# Minibinder substitutions against an AraC/XylS-type helix-turn-helix protein

A lone cysteine, next to a leucine at the end of a helix, marks this site on an HTH araC/xylS-type domain-containing protein from Hyphomicrobiales. Around it lie alanines, arginines and aspartates.

Target: MTTLERPSARGPGESRPDPINGSTAAERLLRAGGLSPARERLATAALADGDASVADVAALCGLSRSYFIRAFHATTGQTPHRWARERRLRRARDLVADTSEPIAAIAASCGFADQSHFTRAFRARWGESPANYRRRSAEQRPAASCGGRRRCA

Starting binder, 71 residues: NNHGKSPKERIAFMKSLLKILIEPEPDPEGFKKLYKEVVKAEKNPDFTPEEVEALKKELSELLDELDKRNQ

Predicted complex (target, then binder):
Amino acid sequence: MTTLERPSARGPGESRPDPINGSTAAERLLRAGGLSPARERLATAALADGDASVADVAALCGLSRSYFIRAFHATTGQTPHRWARERRLRRARDLVADTSEPIAAIAASCGFADQSHFTRAFRARWGESPANYRRRSAEQRPAASCGGRRRCA
Amino acid sequence: NNHGKSPKERIAFMKSLLKILIEPEPDPEGFKKLYKEVVKAEKNPDFTPEEVEALKKELSELLDELDKRNQ
Repeated sequence: MTTLERPSARGPGESRPDPINGSTAAERLLRAGGLSPARERLATAALADGDASVADVAALCGLSRSYFIRAFHATTGQTPHRWARERRLRRARDLVADTSEPIAAIAASCGFADQSHFTRAFRARWGESPANYRRRSAEQRPAASCGGRRRCA
Repeated sequence: NNHGKSPKERIAFMKSLLKILIEPEPDPEGFKKLYKEVVKAEKNPDFTPEEVEALKKELSELLDELDKRNQ
């Protein structure tokens, strides 16, 4: 081990006493749950598209990959990969229920490599295929389905 | 599409996109567009690695500035 490494067992590695002389950028990241608000907005936008690797997103934020992963977990409670997949699956689920778009088109617009990967991930998360979920959702939304019932926020 | 522009003109275009982020309430689609433009520059052989790194540094500096405003 070198003196340049931090113990990872204690979280992000900012283990100082109370800040006495104000905040550094690193301290702001720790106070905001590890990522600054601007970096969180950039990272979540990039990860939700599915086109960027975690290393790419970290570089865009001006952070090392390992620091970014720890800071993102501190902010969101999840690793970037898990967070991004969950976010894309939830967006895709809303589109499956709220639109008539082909399942393959929804998979593509939500950043999945192909429909087979999307269907497998969707089934693993919610126990049924996207097509079956769509059919079941249509049966539960008689007249009101014209306006759509988005639970977005 | 930036194909017909010199590398310096493409960096200037990217810098103008980055200035959108310093608005008091940057559009969430603005972050997405900015990210996609930086990724395109990384993969574009007309950009040198130095130009791409400069762009990433400017983005990081803008993120720091936005965070200071929200202090």

All structures and binding outcomes here come from computation, not measurement. Each design is built on the baseline, the best sequence so far, and compared with it. Substitutions are always in the binder, which starts without a reliable placement on the target.

## D67S

D67, in binder helix 3, has no assignable partner in the starting design. D67S is expected to weaken binding. Placement stays uncertain, so contacts cannot explain the drop.

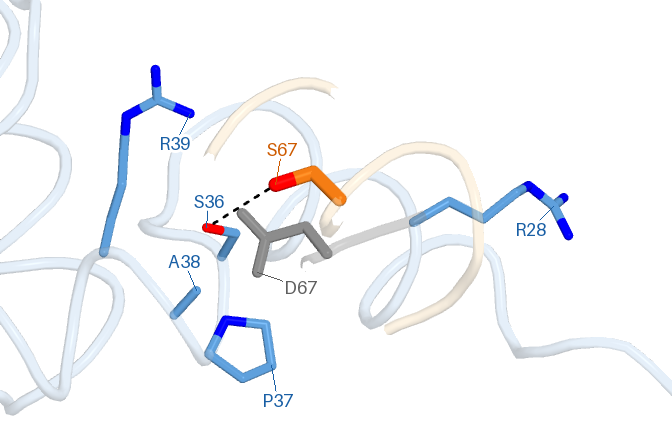
D67S near target R28 and S36 to R39, with the old side chain gray, the new one orange and target residues blue. Each close-up shows one of several predicted models, with close polar atoms joined by dashes; the text goes by what most predictions agree on, which may be fewer bonds.

## D67G

The same unplaced aspartate becomes glycine. In the model, D67G renders the binder less sticky toward the target. Again no dependable pose emerges. Both serine and glycine remove a negative charge and favor helices less, and either effect could matter.

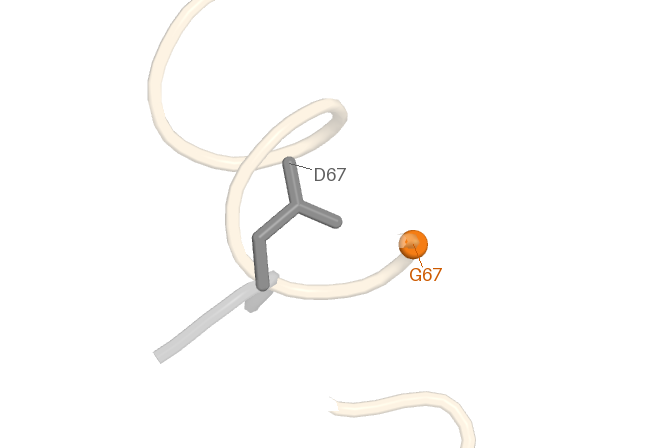
D67G, with the old binder laid onto the new pose and no target residue close enough to draw.

## L63A

L63, also in helix 3, has no defined contacts at this stage. The sequence containing L63A is predicted to bind more loosely. Its position on the target is unresolved, though losing a large nonpolar side chain is a plausible cost.

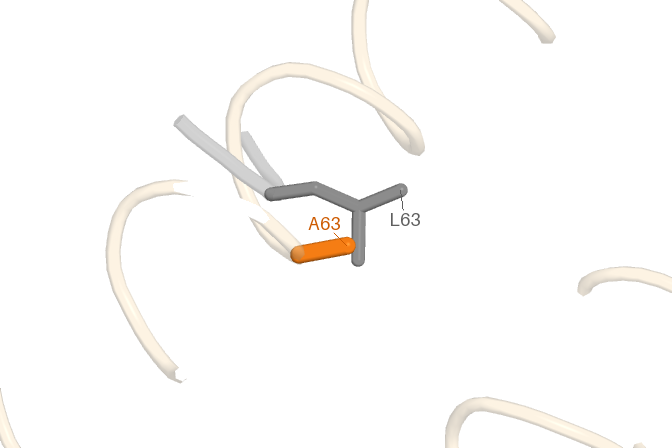
L63A, with the old binder laid onto the new pose and no target residue within drawing range.

## K32L

K32 sits in helix 2, likewise without a known partner. For predicted binding, K32L makes the binder far superior to the baseline. A credible pose appears, with L32 resting against target A45 and D49. Leucine probably covers the small alanine surface better than a flexible, charged lysine does. K32L is carried forward.

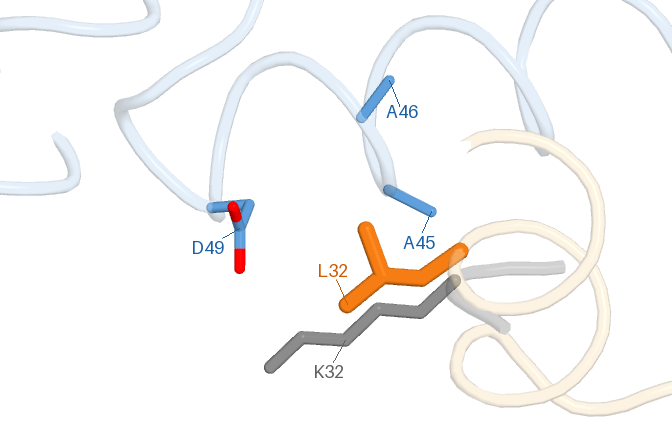
K32L beside target A45, A46 and D49.

## L59V

Binder L59, in helix 3, lies against target L60. According to the prediction, the L59V variant binds better than the baseline. Valine keeps that contact, while binder K56 gains a salt bridge to target D56 and binder S60 gains a backbone-to-backbone hydrogen bond with target L60. The shorter side chain may let helix 3 settle closer. L59V joins the baseline.

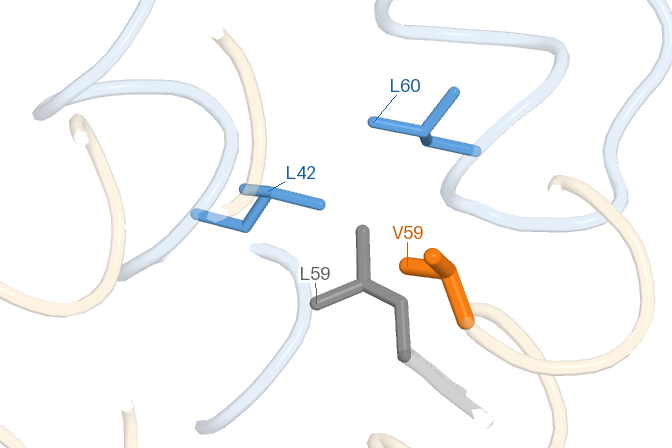
L59V with target L42 and L60.

## P28A

P28, in helix 2, only grazes target A45. With P28A included, the binder should track the baseline closely. Alanine makes the same glancing contact. The salt bridge from binder K56 to target D56 disappears, suggesting that it is dispensable. The baseline stays as it is.

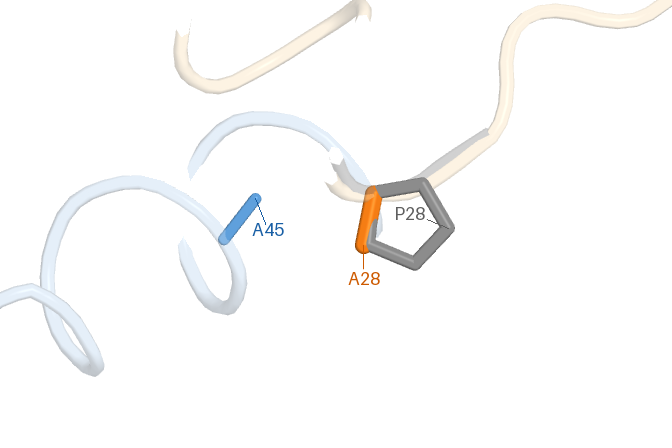
P28A next to target A45.

## L63K

Binder L63 now nestles among target A38, R39 and L42. L63K is expected to weaken binding greatly. The binder loses its reliable placement, probably because lysine brings a positive charge into a mostly nonpolar patch beside an arginine.

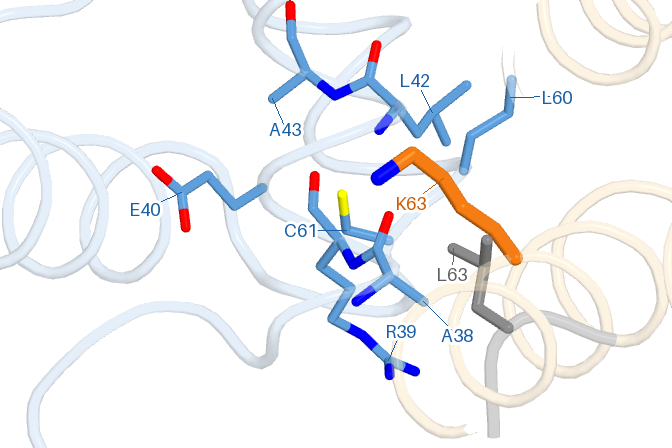
L63K laid onto the earlier pose, among target A38, R39, E40, L42, A43, L60 and C61.

## P28G+L34V+K56R+D67E

Binder P28 skims target A45, and L34 brushes target L42 and L60. K56 pairs with target D56 and leans on L60. D67 hydrogen-bonds to target S36 and the A38 backbone, touches A38 and forms a salt bridge with R39. Together, the substitutions render the modelled binder much less sticky.

G28 still skims A45, V34 has no lasting contact, and R56 trades its partners for target A59. E67 keeps the hydrogen bonds and lies along S36 to A38, but loses R39. Binder S60 also loses its backbone bond. These losses may add up, and no substitution can be singled out.

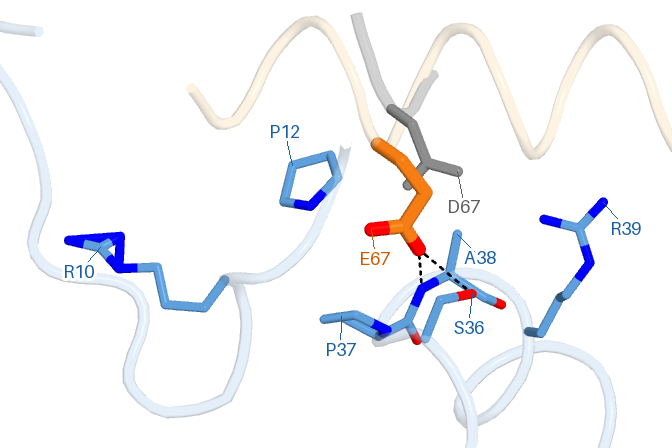
D67E near target R10, P12 and S36 to R39, with the old binder laid onto the new pose.

## F31E

F31, in helix 2, lies against target R41 and L42. The sequence containing F31E is predicted to bind far more loosely. No trustworthy pose remains. Although glutamate could in principle pair with arginine, this spot seems to need a broad nonpolar face over the leucine and the arginine's carbon chain.

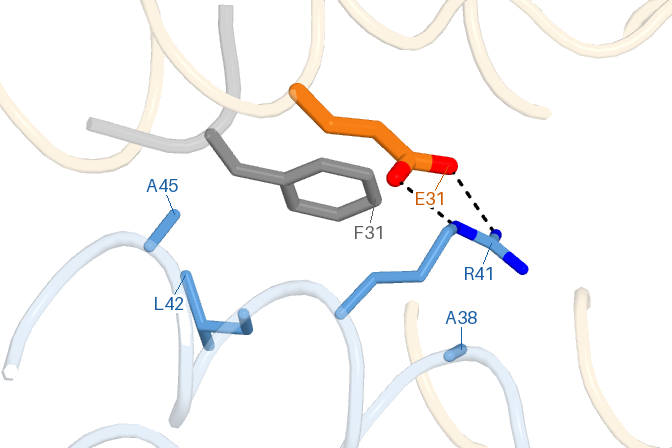
F31E with target A38, R41, L42 and A45.

## L32Y

Binder L32 contacts target A45 and D49. L32Y presumably leaves the binder on par with the baseline. Tyrosine keeps both contacts and hydrogen-bonds to D49, but binder K36 loses its salt bridge to that aspartate. The gain and loss may cancel, and leucine is retained.

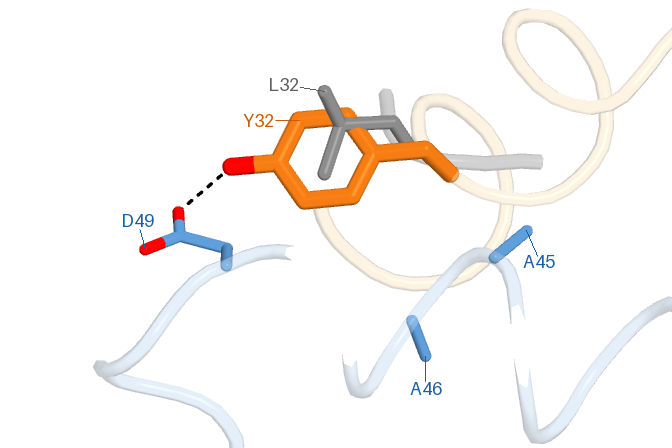
L32Y beside target A45, A46 and D49.

## Y35F

Y35, in helix 2, fits among target A46, A52, D56, V57 and L60, and hydrogen-bonds to the backbone of target S53. According to the prediction, the Y35F variant binds far worse than the baseline.

Phenylalanine touches only target L42 and L60. Binder F31 loses target R41, and the K56 salt bridge and S60 backbone bond vanish. Since only a hydroxyl is removed, that group likely anchors the ring and helps align both helices.

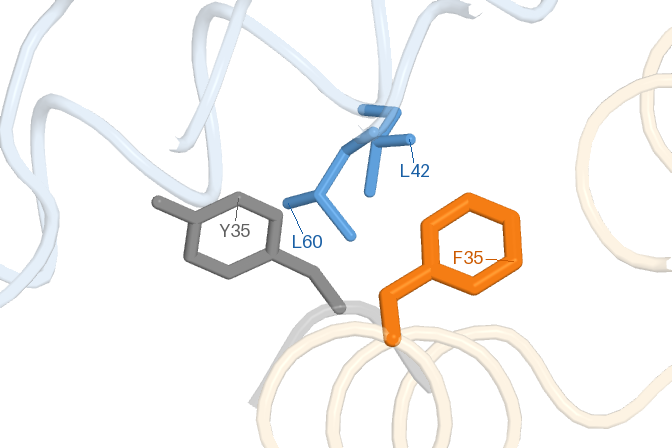
Y35F with target L42 and L60, the old binder laid onto the new pose.

## E42P+L63I+D64E+D67E

Binder E42 sits near the like-charged target D56, and L63 contacts target A38, R39 and L42. D64 and D67 both pair with target R39, and D67 also holds S36 and A38. With these substitutions, the binder is predicted to fall far short of the baseline.

Its placement becomes uncertain. Proline may distort helix 2, while branched isoleucine and longer acids may fit poorly around R39, but the effects cannot be separated.

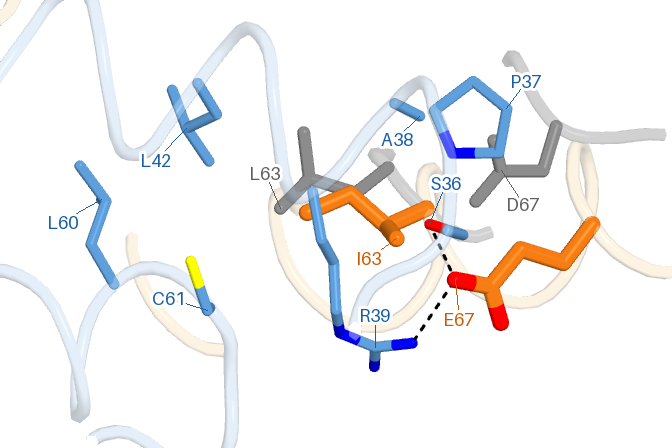
D67E and L63I with target S36 to R39, L42, L60 and C61.

## L32P

Binder L32 rests on target A45 and D49. L32P is expected to weaken binding sharply. Proline retains only A45. Binder Y35 loses its hydrogen bond to target S53 and its contact with V57, and the K56 salt bridge breaks. Proline lacks a backbone NH, so it probably disturbs the helical turn that presents Y35.

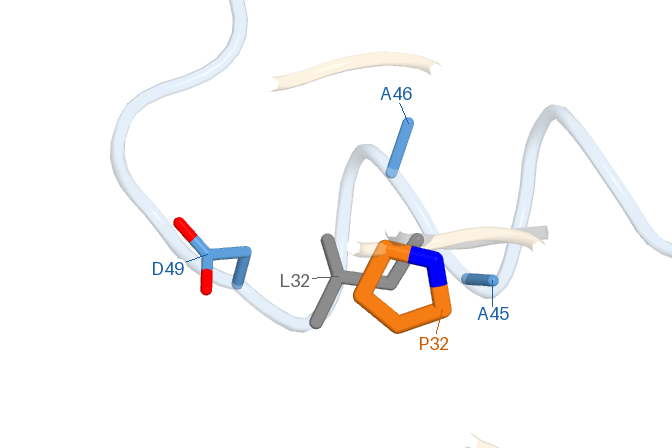
L32P beside target A45, A46 and D49.

## L32A+L66N+D67M+Q71R

Binder L32 covers target A45 and D49, L66 touches target A38, and D67 engages target S36, A38 and R39. Terminal Q71 brushes target D18 and I20. In the model, this set renders the binder far less sticky.

The pose is no longer dependable. Nonpolar coverage and the polar contacts of D67 are removed together, so their separate costs are unknown.

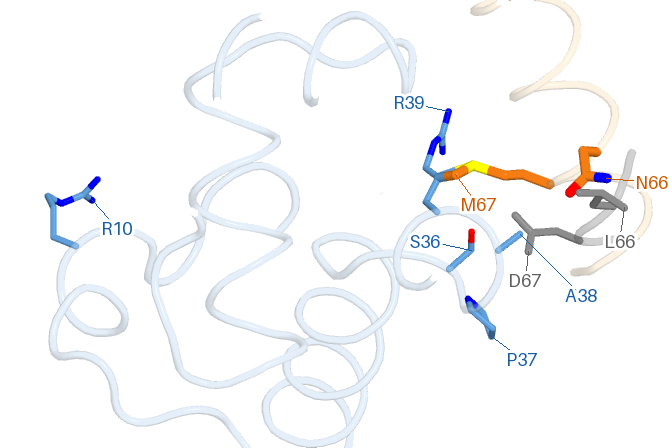
D67M and L66N near target R10 and S36 to R39.

## I22A+D27S+P28A+K68R

Binder I22 in helix 1, D27 in a loop and K68 in helix 3 make no sustained target contact, while P28 grazes target A45. The sequence containing these substitutions is predicted to bind more tightly.

The new residues touch the target no more than the old ones, so their contacts do not explain the gain. P28A alone was neutral, and an effect on the binder's own fold is possible. All four are carried forward.

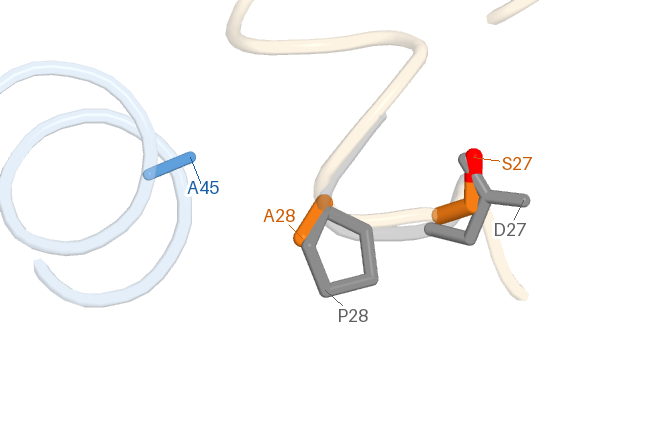
P28A and D27S near target A45.

## L66F

L66, in helix 3, rests against target A38. L66F presumably makes the binder inferior to the baseline. Phenylalanine still meets A38, binder V39 reaches target D56, and binder S60 hydrogen-bonds to target R39. However, binder L63 loses target L42 and C61, and K56 loses target L60. The larger ring may shift helix 3 off its nonpolar seat.

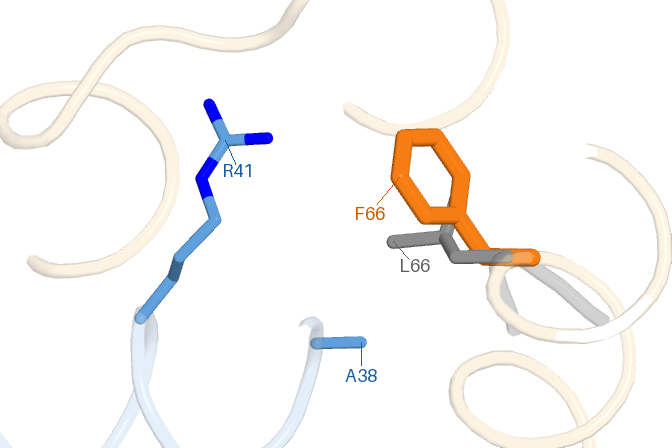
L66F with target A38 and R41.

## P24M+A28P+L32E+S60M

Binder P24 is a loop residue with no lasting target contact, and A28 skims target A45. L32 covers target A45 and D49, while S60 shares a backbone hydrogen bond with target L60. According to the prediction, this variant binds worse than the baseline.

M24 finds no partner, and P28 and E32 only graze A45. M60 meets target C61 and G62 in place of the backbone bond, and binder L63 loses C61. Repulsion between E32 and target D49 is plausible but not isolated.

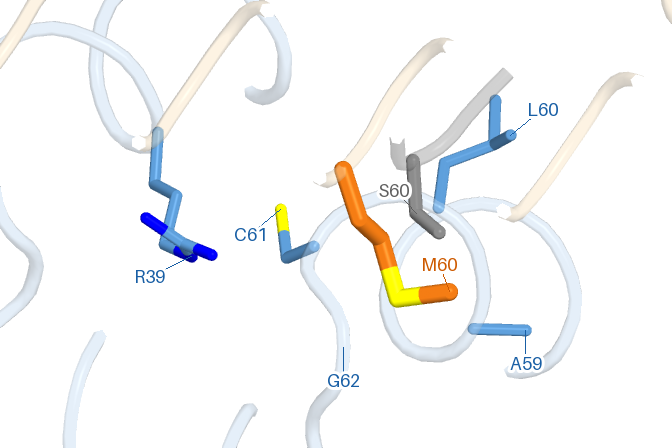
S60M with target R39 and A59 to G62.

## E42K

E42, in helix 2, places its negative charge near target D56. With E42K included, the binder is expected to track the baseline closely. Lysine forms a salt bridge with D56, but competition from water may offset the benefit. The substitution is not kept.

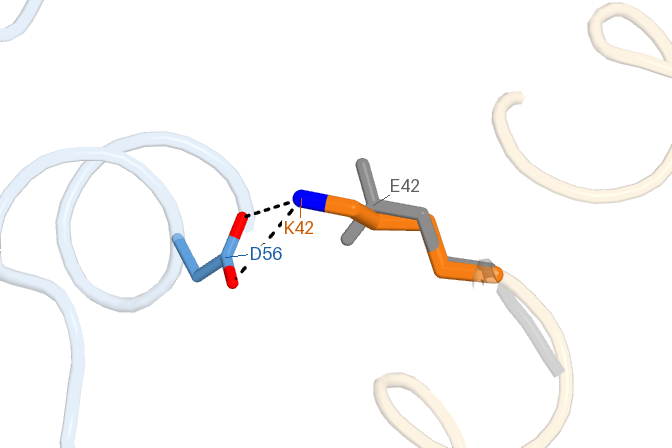
E42K with target D56, the old binder laid onto the new pose.

## The final design

The best design carries I22A+D27S+P28A+K32L+L59V+K68R. It has a confidently modelled interface and is predicted to bind far better than the start.

Final binder: NNHGKSPKERIAFMKSLLKILAEPEPSAEGFLKLYKEVVKAEKNPDFTPEEVEALKKEVSELLDELDRRNQ

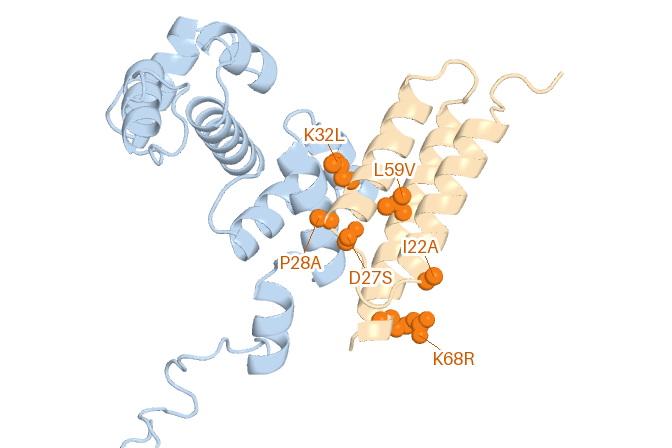
The whole final complex, with the target pale blue, the binder pale orange and side chains that differ from the start as orange spheres.

## What this target wants

The predictions favor a nonpolar core presented by binder helices 2 and 3. In helix 2, they favor an aromatic F31 over target R41 and L42, leucine or tyrosine at 32 over target A45, and Y35 with its hydroxyl reaching the target S53 backbone. In helix 3, they favor a compact V59 against target L60, L63 among target A38, R39, L42 and C61, and leucine over phenylalanine at 66.

At the rim, binder D64 and D67 pair with target R39, and D67 also hydrogen-bonds to target S36 and the A38 backbone. Salt bridges to target D56 appear to matter less, since gaining or losing one can leave predicted binding unchanged.

The predictions disfavor glutamate at 31, lysine or proline at 32, loss of the hydroxyl at 35, lysine or alanine at 63, and serine or glycine at 67.